# Substitutions in a minibinder against Dicer-like protein 1

The target was the Dicer dsRNA-binding fold domain of Dicer-like protein 1 from *Pyricularia oryzae*. Its site was a largely helical surface, nonpolar in the middle and more polar at the edges. All structures and binding outcomes here were computational estimates, and none was measured.

Target sequence: SLVVLAEFVATLPARPDEILSVDYTVVPVFGGFQGEVYLPASSPLRSAMGGVYRSKQLAKCAAAYAMCIQLYNSNYLDDHLKSTLAKVLPA

Starting binder, 67 residues: SREDVREMRALIKGAKGFLKELKKRLKEEGGSSPLLKRFINAFSRFVAEMERLLKKLEAKVKAEEAS

Modelled complex:
Amino acid sequence: SLVVLAEFVATLPARPDEILSVDYTVVPVFGGFQGEVYLPASSPLRSAMGGVYRSKQLAKCAAAYAMCIQLYNSNYLDDHLKSTLAKVLPA
Amino acid sequence: SREDVREMRALIKGAKGFLKELKKRLKEEGGSSPLLKRFINAFSRFVAEMERLLKKLEAKVKAEEAS
């Protein structure tokens, strides 16, 4: 699942000289586990948290999904992809 | 547990709905956004990975219930 999110983040707009990394934390909390995902500093959204789940794996998935939703809801993803990638790609 | 399965199914259902919204947006833009296409493909792979994890979880739960 971590590999899939890394590929997902790789499709996000980024500077060509930037190494894109996706960092996860899974923290034991009361009632289960809570996942957080962190994006590079070049991202306008830096982190997202998922809910509390009994499975560490599900907690990670929920955090990744939450990040995708926040990027989409902010409209940043659509506007940024159209504008930035039209200028930077097709290299 | 069965509750974990239900939670994961709900998450996947939401993710599939989001994927449909992305595909609808691509169609509305006339399919002229190759980077939106790549985003959709990457998210589709993410959903597929979650479905594989769900299948493994379901099999584990069924095996535990059968023993």

Two binder helices lay across the site, covering target Leu58, Cys61, Tyr65, Cys68 and Tyr72. Each candidate was made from, and compared with, the best design so far, called the reference.

## Candidate 1: G14H + R25K

In binder helix 1, the Gly14 backbone hydrogen-bonded to target Tyr65, and Arg25 formed a salt bridge with target Asp78. Predicted affinity hardly moved, so the reference stayed. His14 added packing against Tyr65, while Lys25 touched target Tyr72 and Asp78 without the bridge. Gain and loss may have cancelled.

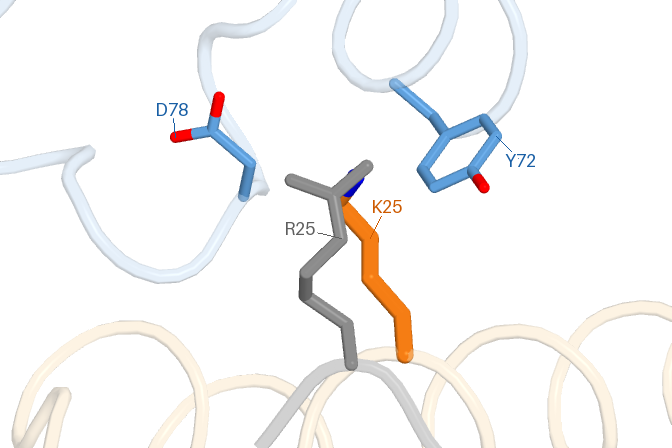
R25K, with the old side chain in gray, the new one in orange, and target Tyr72 and Asp78 in blue. Throughout, dashed lines are the polar contacts of just the one model drawn; only those that persist from model to model count as bonds in the text.

## Candidate 2: E7F + L11W

Glu7 of binder helix 1 rested on target Tyr53, and Leu11 on target Ala62 and Tyr65. This candidate was expected to be a weaker binder and was dropped. It could not be placed reliably, perhaps because tryptophan overfilled the leucine's space.

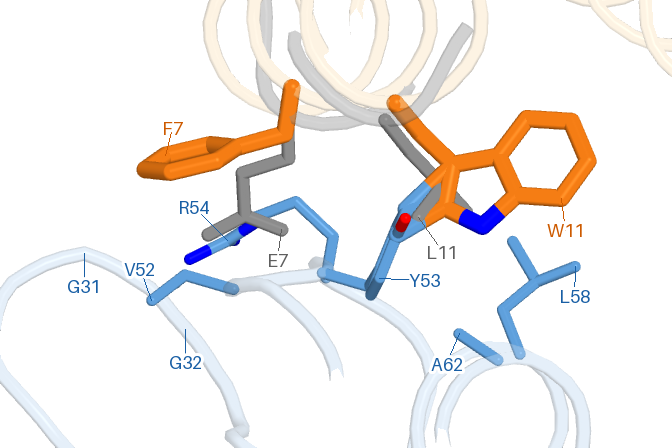
E7F + L11W near target Tyr53, Arg54, Leu58 and Ala62, with the old binder overlaid on the new pose.

## Candidate 3: F18I + L36N

Binder Phe18, in helix 1, lay against target Cys68, Ile69 and Tyr72, while Leu36, in helix 2, grazed target Asp78. Predicted affinity fell, and neither substitution was kept. No dependable binding arrangement emerged. Isoleucine may have been unable to cover the same surface as the flat ring.

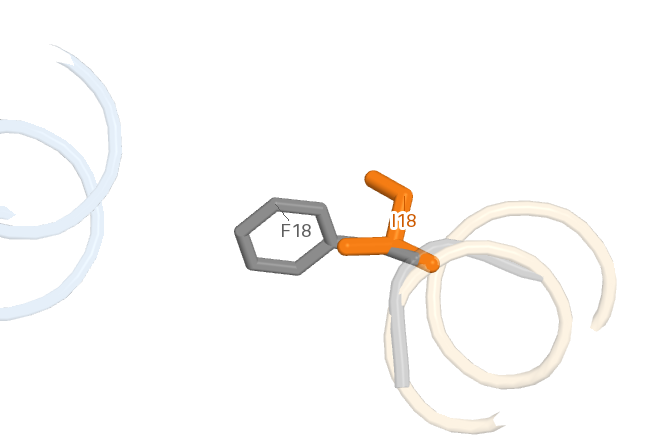
F18I, with the old binder overlaid on the new pose and no target residue near enough to draw.

## Candidate 4: R25L + F43L

Binder Arg25 paired with target Asp78, and Phe43 in helix 2 met target Tyr65 and Cys68. The two leucines lowered predicted affinity and were discarded. Their contacts were uncertain, but losing either the charge pair or the aromatic surface could have been responsible.

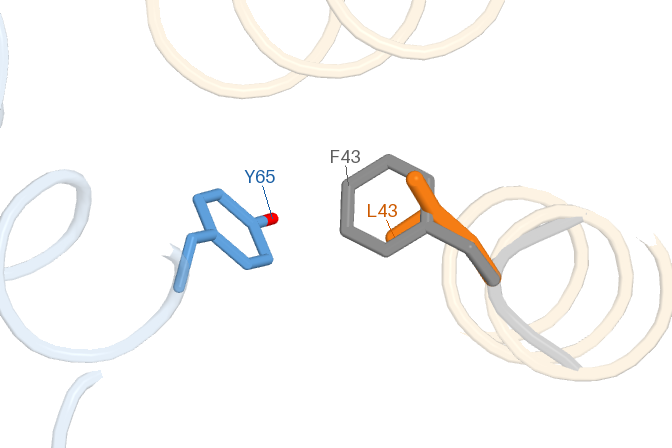
F43L beside target Tyr65, with the old binder superimposed on the new pose.

## Candidate 5: L11V + G14V

Binder Leu11 contacted target Ala62 and Tyr65, and the Gly14 backbone bonded to that tyrosine. A weaker binder was predicted, leaving the reference in place. The binder's position became unclear. Valine has less reach than leucine and suits helices less well, which may have mattered.

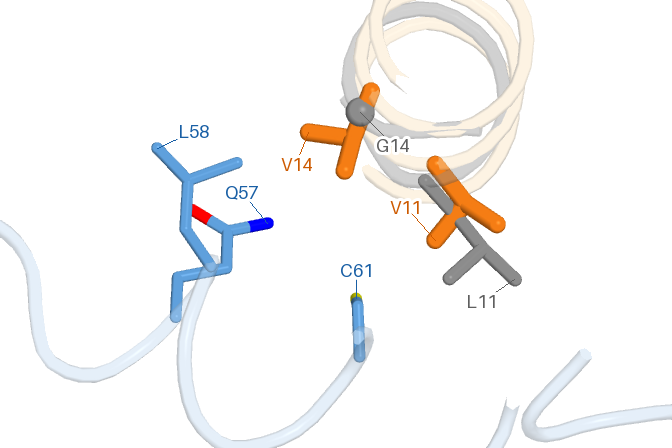
L11V + G14V near target Gln57, Leu58 and Cys61, with the old binder overlaid on the new pose.

## Candidate 6: E49V + M50W

In binder helix 2, Glu49 had no consistent partner, and Met50 sat against target Cys61. Predicted affinity dropped, and the pair was set aside. The modelled complex was unreliable, though a rigid tryptophan plausibly fitted less easily than a flexible methionine.

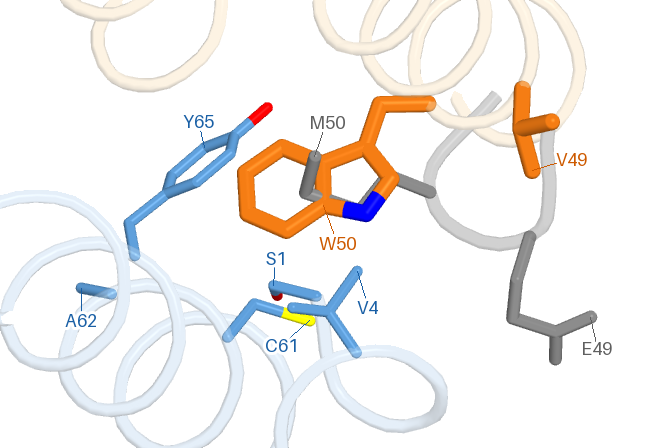
E49V + M50W with target Ser1, Val4, Cys61, Ala62 and Tyr65.

## Candidate 7: F39R + A42M

Phe39 of binder helix 2 leaned on target Leu77, and Ala42 brushed target Val4 and Glu7. The result was expected to bind more weakly and was not retained. No trustworthy placement was found. A charge beside nonpolar residues, or crowding at position 42, might explain the loss.

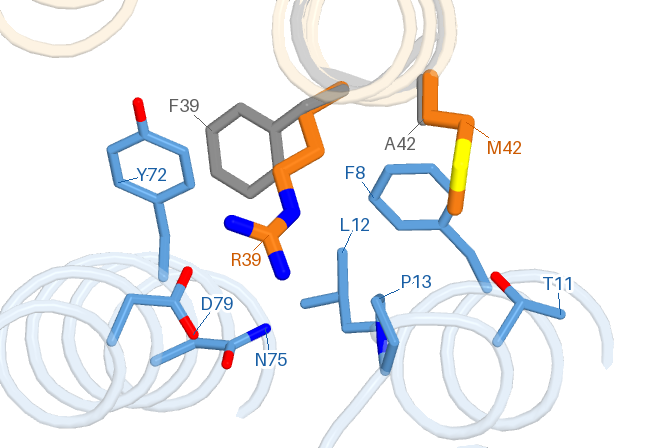
F39R + A42M near target Phe8, Thr11, Tyr72 and Asp79, with the old binder superimposed on the new pose.

## Candidate 8: E21I + F39W

Binder Glu21, in helix 1, hydrogen-bonded to target Tyr72, and Phe39 touched target Leu77. Predicted affinity stayed about level, and the reference stood. Trp39 reached target Val4, Phe8, Cys68 and Leu71 as well as Leu77. However, Ile21 could only pack against Tyr72, the binder shifted, and its Arg25 lost the salt bridge, possibly offsetting the added contact.

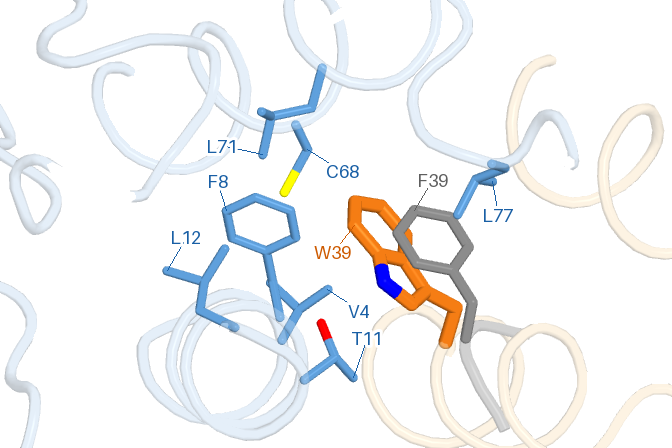
F39W among target Val4, Phe8, Cys68, Leu71 and Leu77.

## Candidate 9: L35Q + L36F

Early in binder helix 2, Leu35 and Leu36 only skimmed target Leu81 and Asp78, respectively. Predicted affinity rose sharply, and this became the reference. Gln35 now lay against target Thr11, while Phe36 lightly touched target Leu77 and Asp78. Glutamine may have suited the polar threonine, but such modest contacts did not explain the size of the gain.

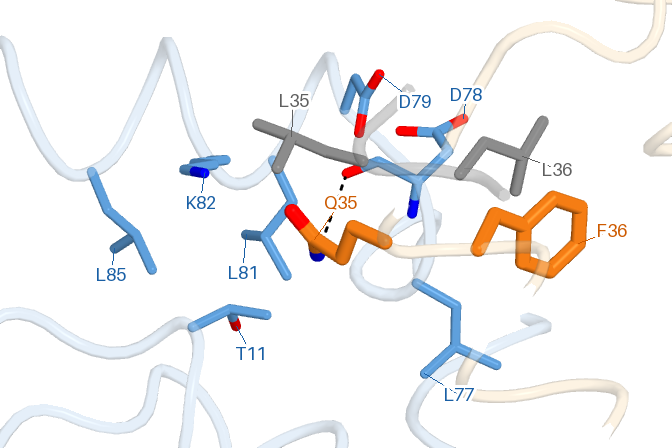
L35Q + L36F with target Thr11, Leu77, Asp78 and Leu81.

## Candidate 10: G14H + E49Q

Binder Gly14 held target Tyr65 through its backbone, and Glu49 scarcely reached target Ser1. The candidate was expected to be a stronger binder and replaced the reference. His14 kept the bond and added packing against Tyr65, and Gln49 hydrogen-bonded to the backbone of target Ser1. G14H had made little difference alongside R25K, so Gln49 may have contributed, but neither substitution was tested alone.

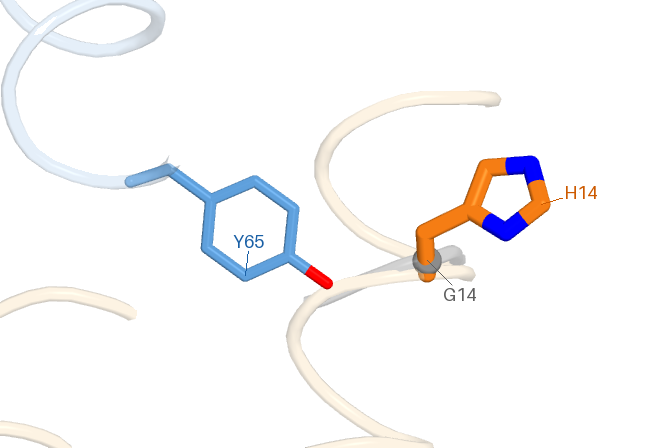
G14H beside target Tyr65.

## Candidate 11: Q35I + F36L

In the new reference, binder Gln35 contacted target Thr11, and Phe36 rested on target Leu77 and Asp78. Predicted affinity fell steeply, so both substitutions were rejected. Ile35 met target Leu81 and Leu85 instead, Leu36 only grazed Asp78, and binder Glu21 lost target Tyr72. This near reversal of candidate 9 supported the value of Gln35 and Phe36 as a pair.

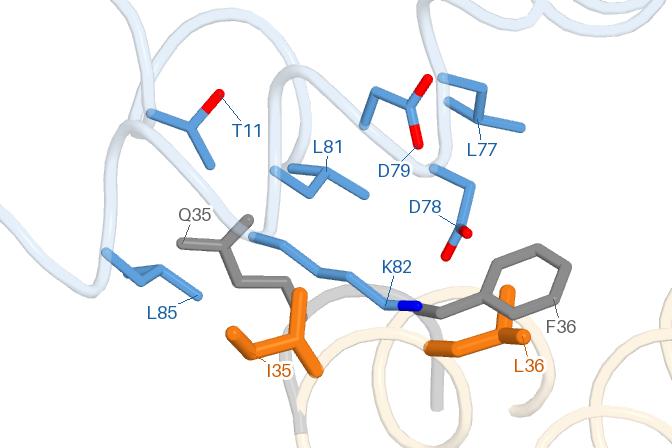
Q35I + F36L with target Thr11, Leu77, Asp78, Leu81 and Leu85.

## Candidate 12: F36W + Q49V

Binder Phe36 lay on target Leu77 and Asp78, and Gln49 bonded to the backbone of target Ser1. A much weaker binder was predicted, and the reference was kept. The new contacts could not be assigned with confidence. Valine's side chain cannot hydrogen-bond, and tryptophan may have been too large for the target loop.

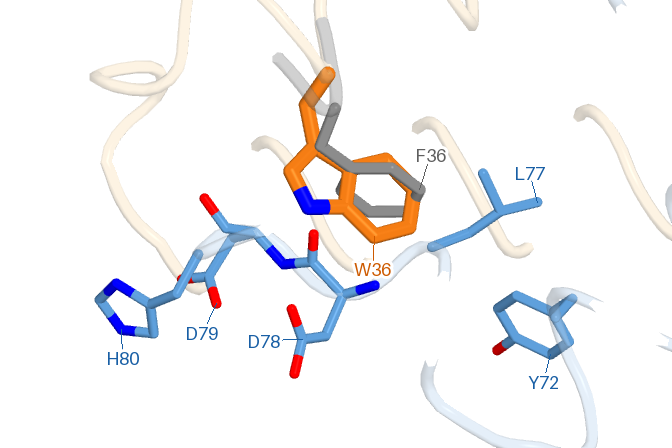
F36W near target Tyr72, Leu77, Asp78 and Asp79.

## Candidate 13: F36K + A42I

Binder Phe36 covered target Leu77 and Asp78, while Ala42 sat against target Glu7. These substitutions brought a large fall in predicted affinity and were dropped. Lys36 retained only Leu77, and Ile42 added target Val4. Elsewhere, binder His14 and Phe18 lost packing with target Tyr65 and Cys68, respectively, suggesting a disturbed central fit.

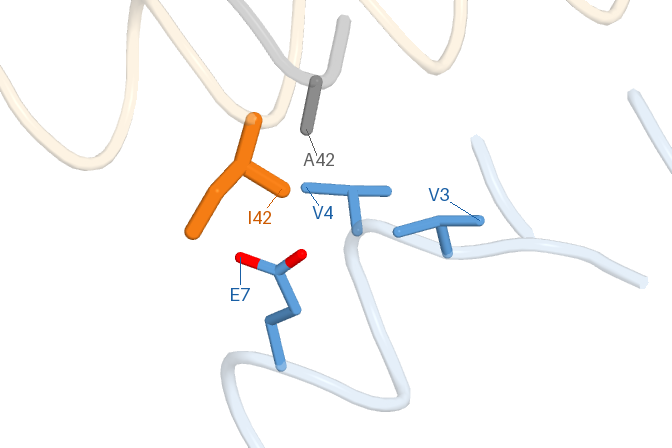
A42I with target Val3, Val4 and Glu7.

## Candidate 14: S1D + F39G

The binder's own Ser1, at its terminus, brushed target Arg54, and Phe39 contacted target Val4, Cys68 and Leu77. Predicted affinity was essentially unchanged, and the reference remained. Asp1 made a backbone hydrogen bond to Arg54, while Gly39 kept only glancing contacts. The binder shifted, gaining contacts at target Tyr53 that perhaps compensated for losing the ring and His14's hold on target Tyr65.

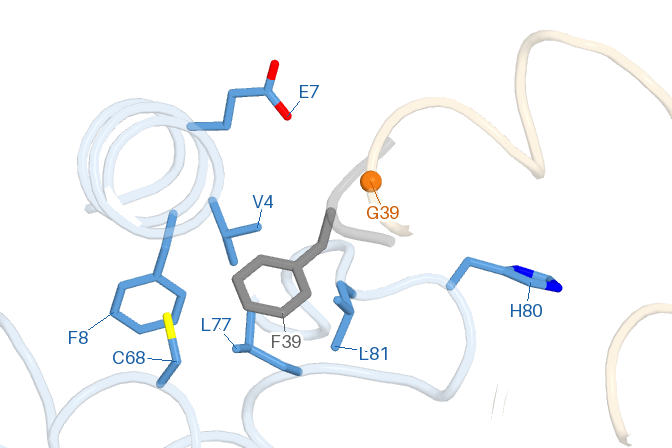
F39G among target Val4, Cys68, Leu77, His80 and Leu81.

## Candidate 15: L53M + K55R

Late in binder helix 2, Leu53 touched target Gln57, and Lys55 made no lasting contact. Predicted affinity rose, and both substitutions were carried forward. Met53 spanned target Gln57 and Cys61, while Arg55 still had no regular partner. Binder Glu3 also gained a salt bridge with target Arg54, and binder Glu7 bonded to that residue's backbone. Methionine's longer reach was a plausible cause, though it was not isolated.

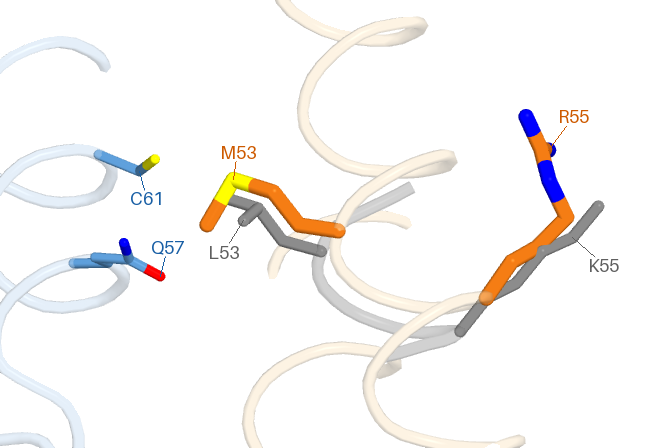
L53M + K55R with target Gln57 and Cys61.

## Candidate 16: F18W + F46I

Binder Phe18 met target Tyr65, Cys68, Ile69 and Tyr72, and Phe46 in helix 2 nestled among target Leu2, Val4, Cys61, Ala64 and Tyr65. The candidate was expected to be a far weaker binder and was discarded. Its placement was uncertain. Enlarging one ring while removing the other probably spoiled a closely fitted core.

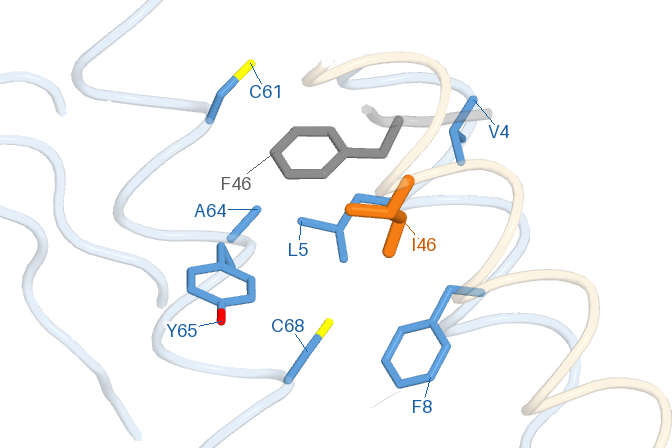
F46I among target Val4, Cys61, Ala64 and Tyr65.

## The final design

Candidate 15 was the best overall, with predicted affinity far above the start. It carried G14H + L35Q + L36F + E49Q + L53M + K55R.

Final sequence: SREDVREMRALIKHAKGFLKELKKRLKEEGGSSPQFKRFINAFSRFVAQMERMLRKLEAKVKAEEAS

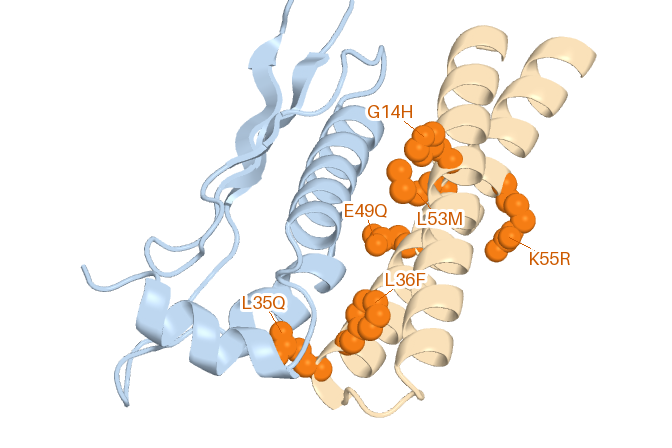
The whole final complex, with the target in pale blue, the binder in pale orange and side chains that differ from the start as orange spheres.

## What this target wanted from a binder

The predictions favored a nonpolar core of binder Leu11, Phe18, Phe43, Phe46 and Met50 against the target helix bearing Cys61, Tyr65 and Tyr72. Every candidate that resized one of these had lower predicted affinity, although each carried a second substitution.

The predicted gains came in pairs around that core. The largest combined a polar Gln35, which hydrogen-bonded to target Thr11 in the final model, with an aromatic Phe36 beside target Leu77. Others came with a His14 ring against target Tyr65 plus a Gln49 amide at target Ser1, and with a flexible Met53 over target Gln57 and Cys61, accompanied by Arg55.

The predictions argued against replacing binder Phe36 with leucine, tryptophan or lysine, enlarging Ala42, or putting valine at position 49, again only as parts of pairs. Position 39 tolerated tryptophan or glycine with a shift in the binder's position, whereas the candidate with arginine there was predicted to bind more weakly.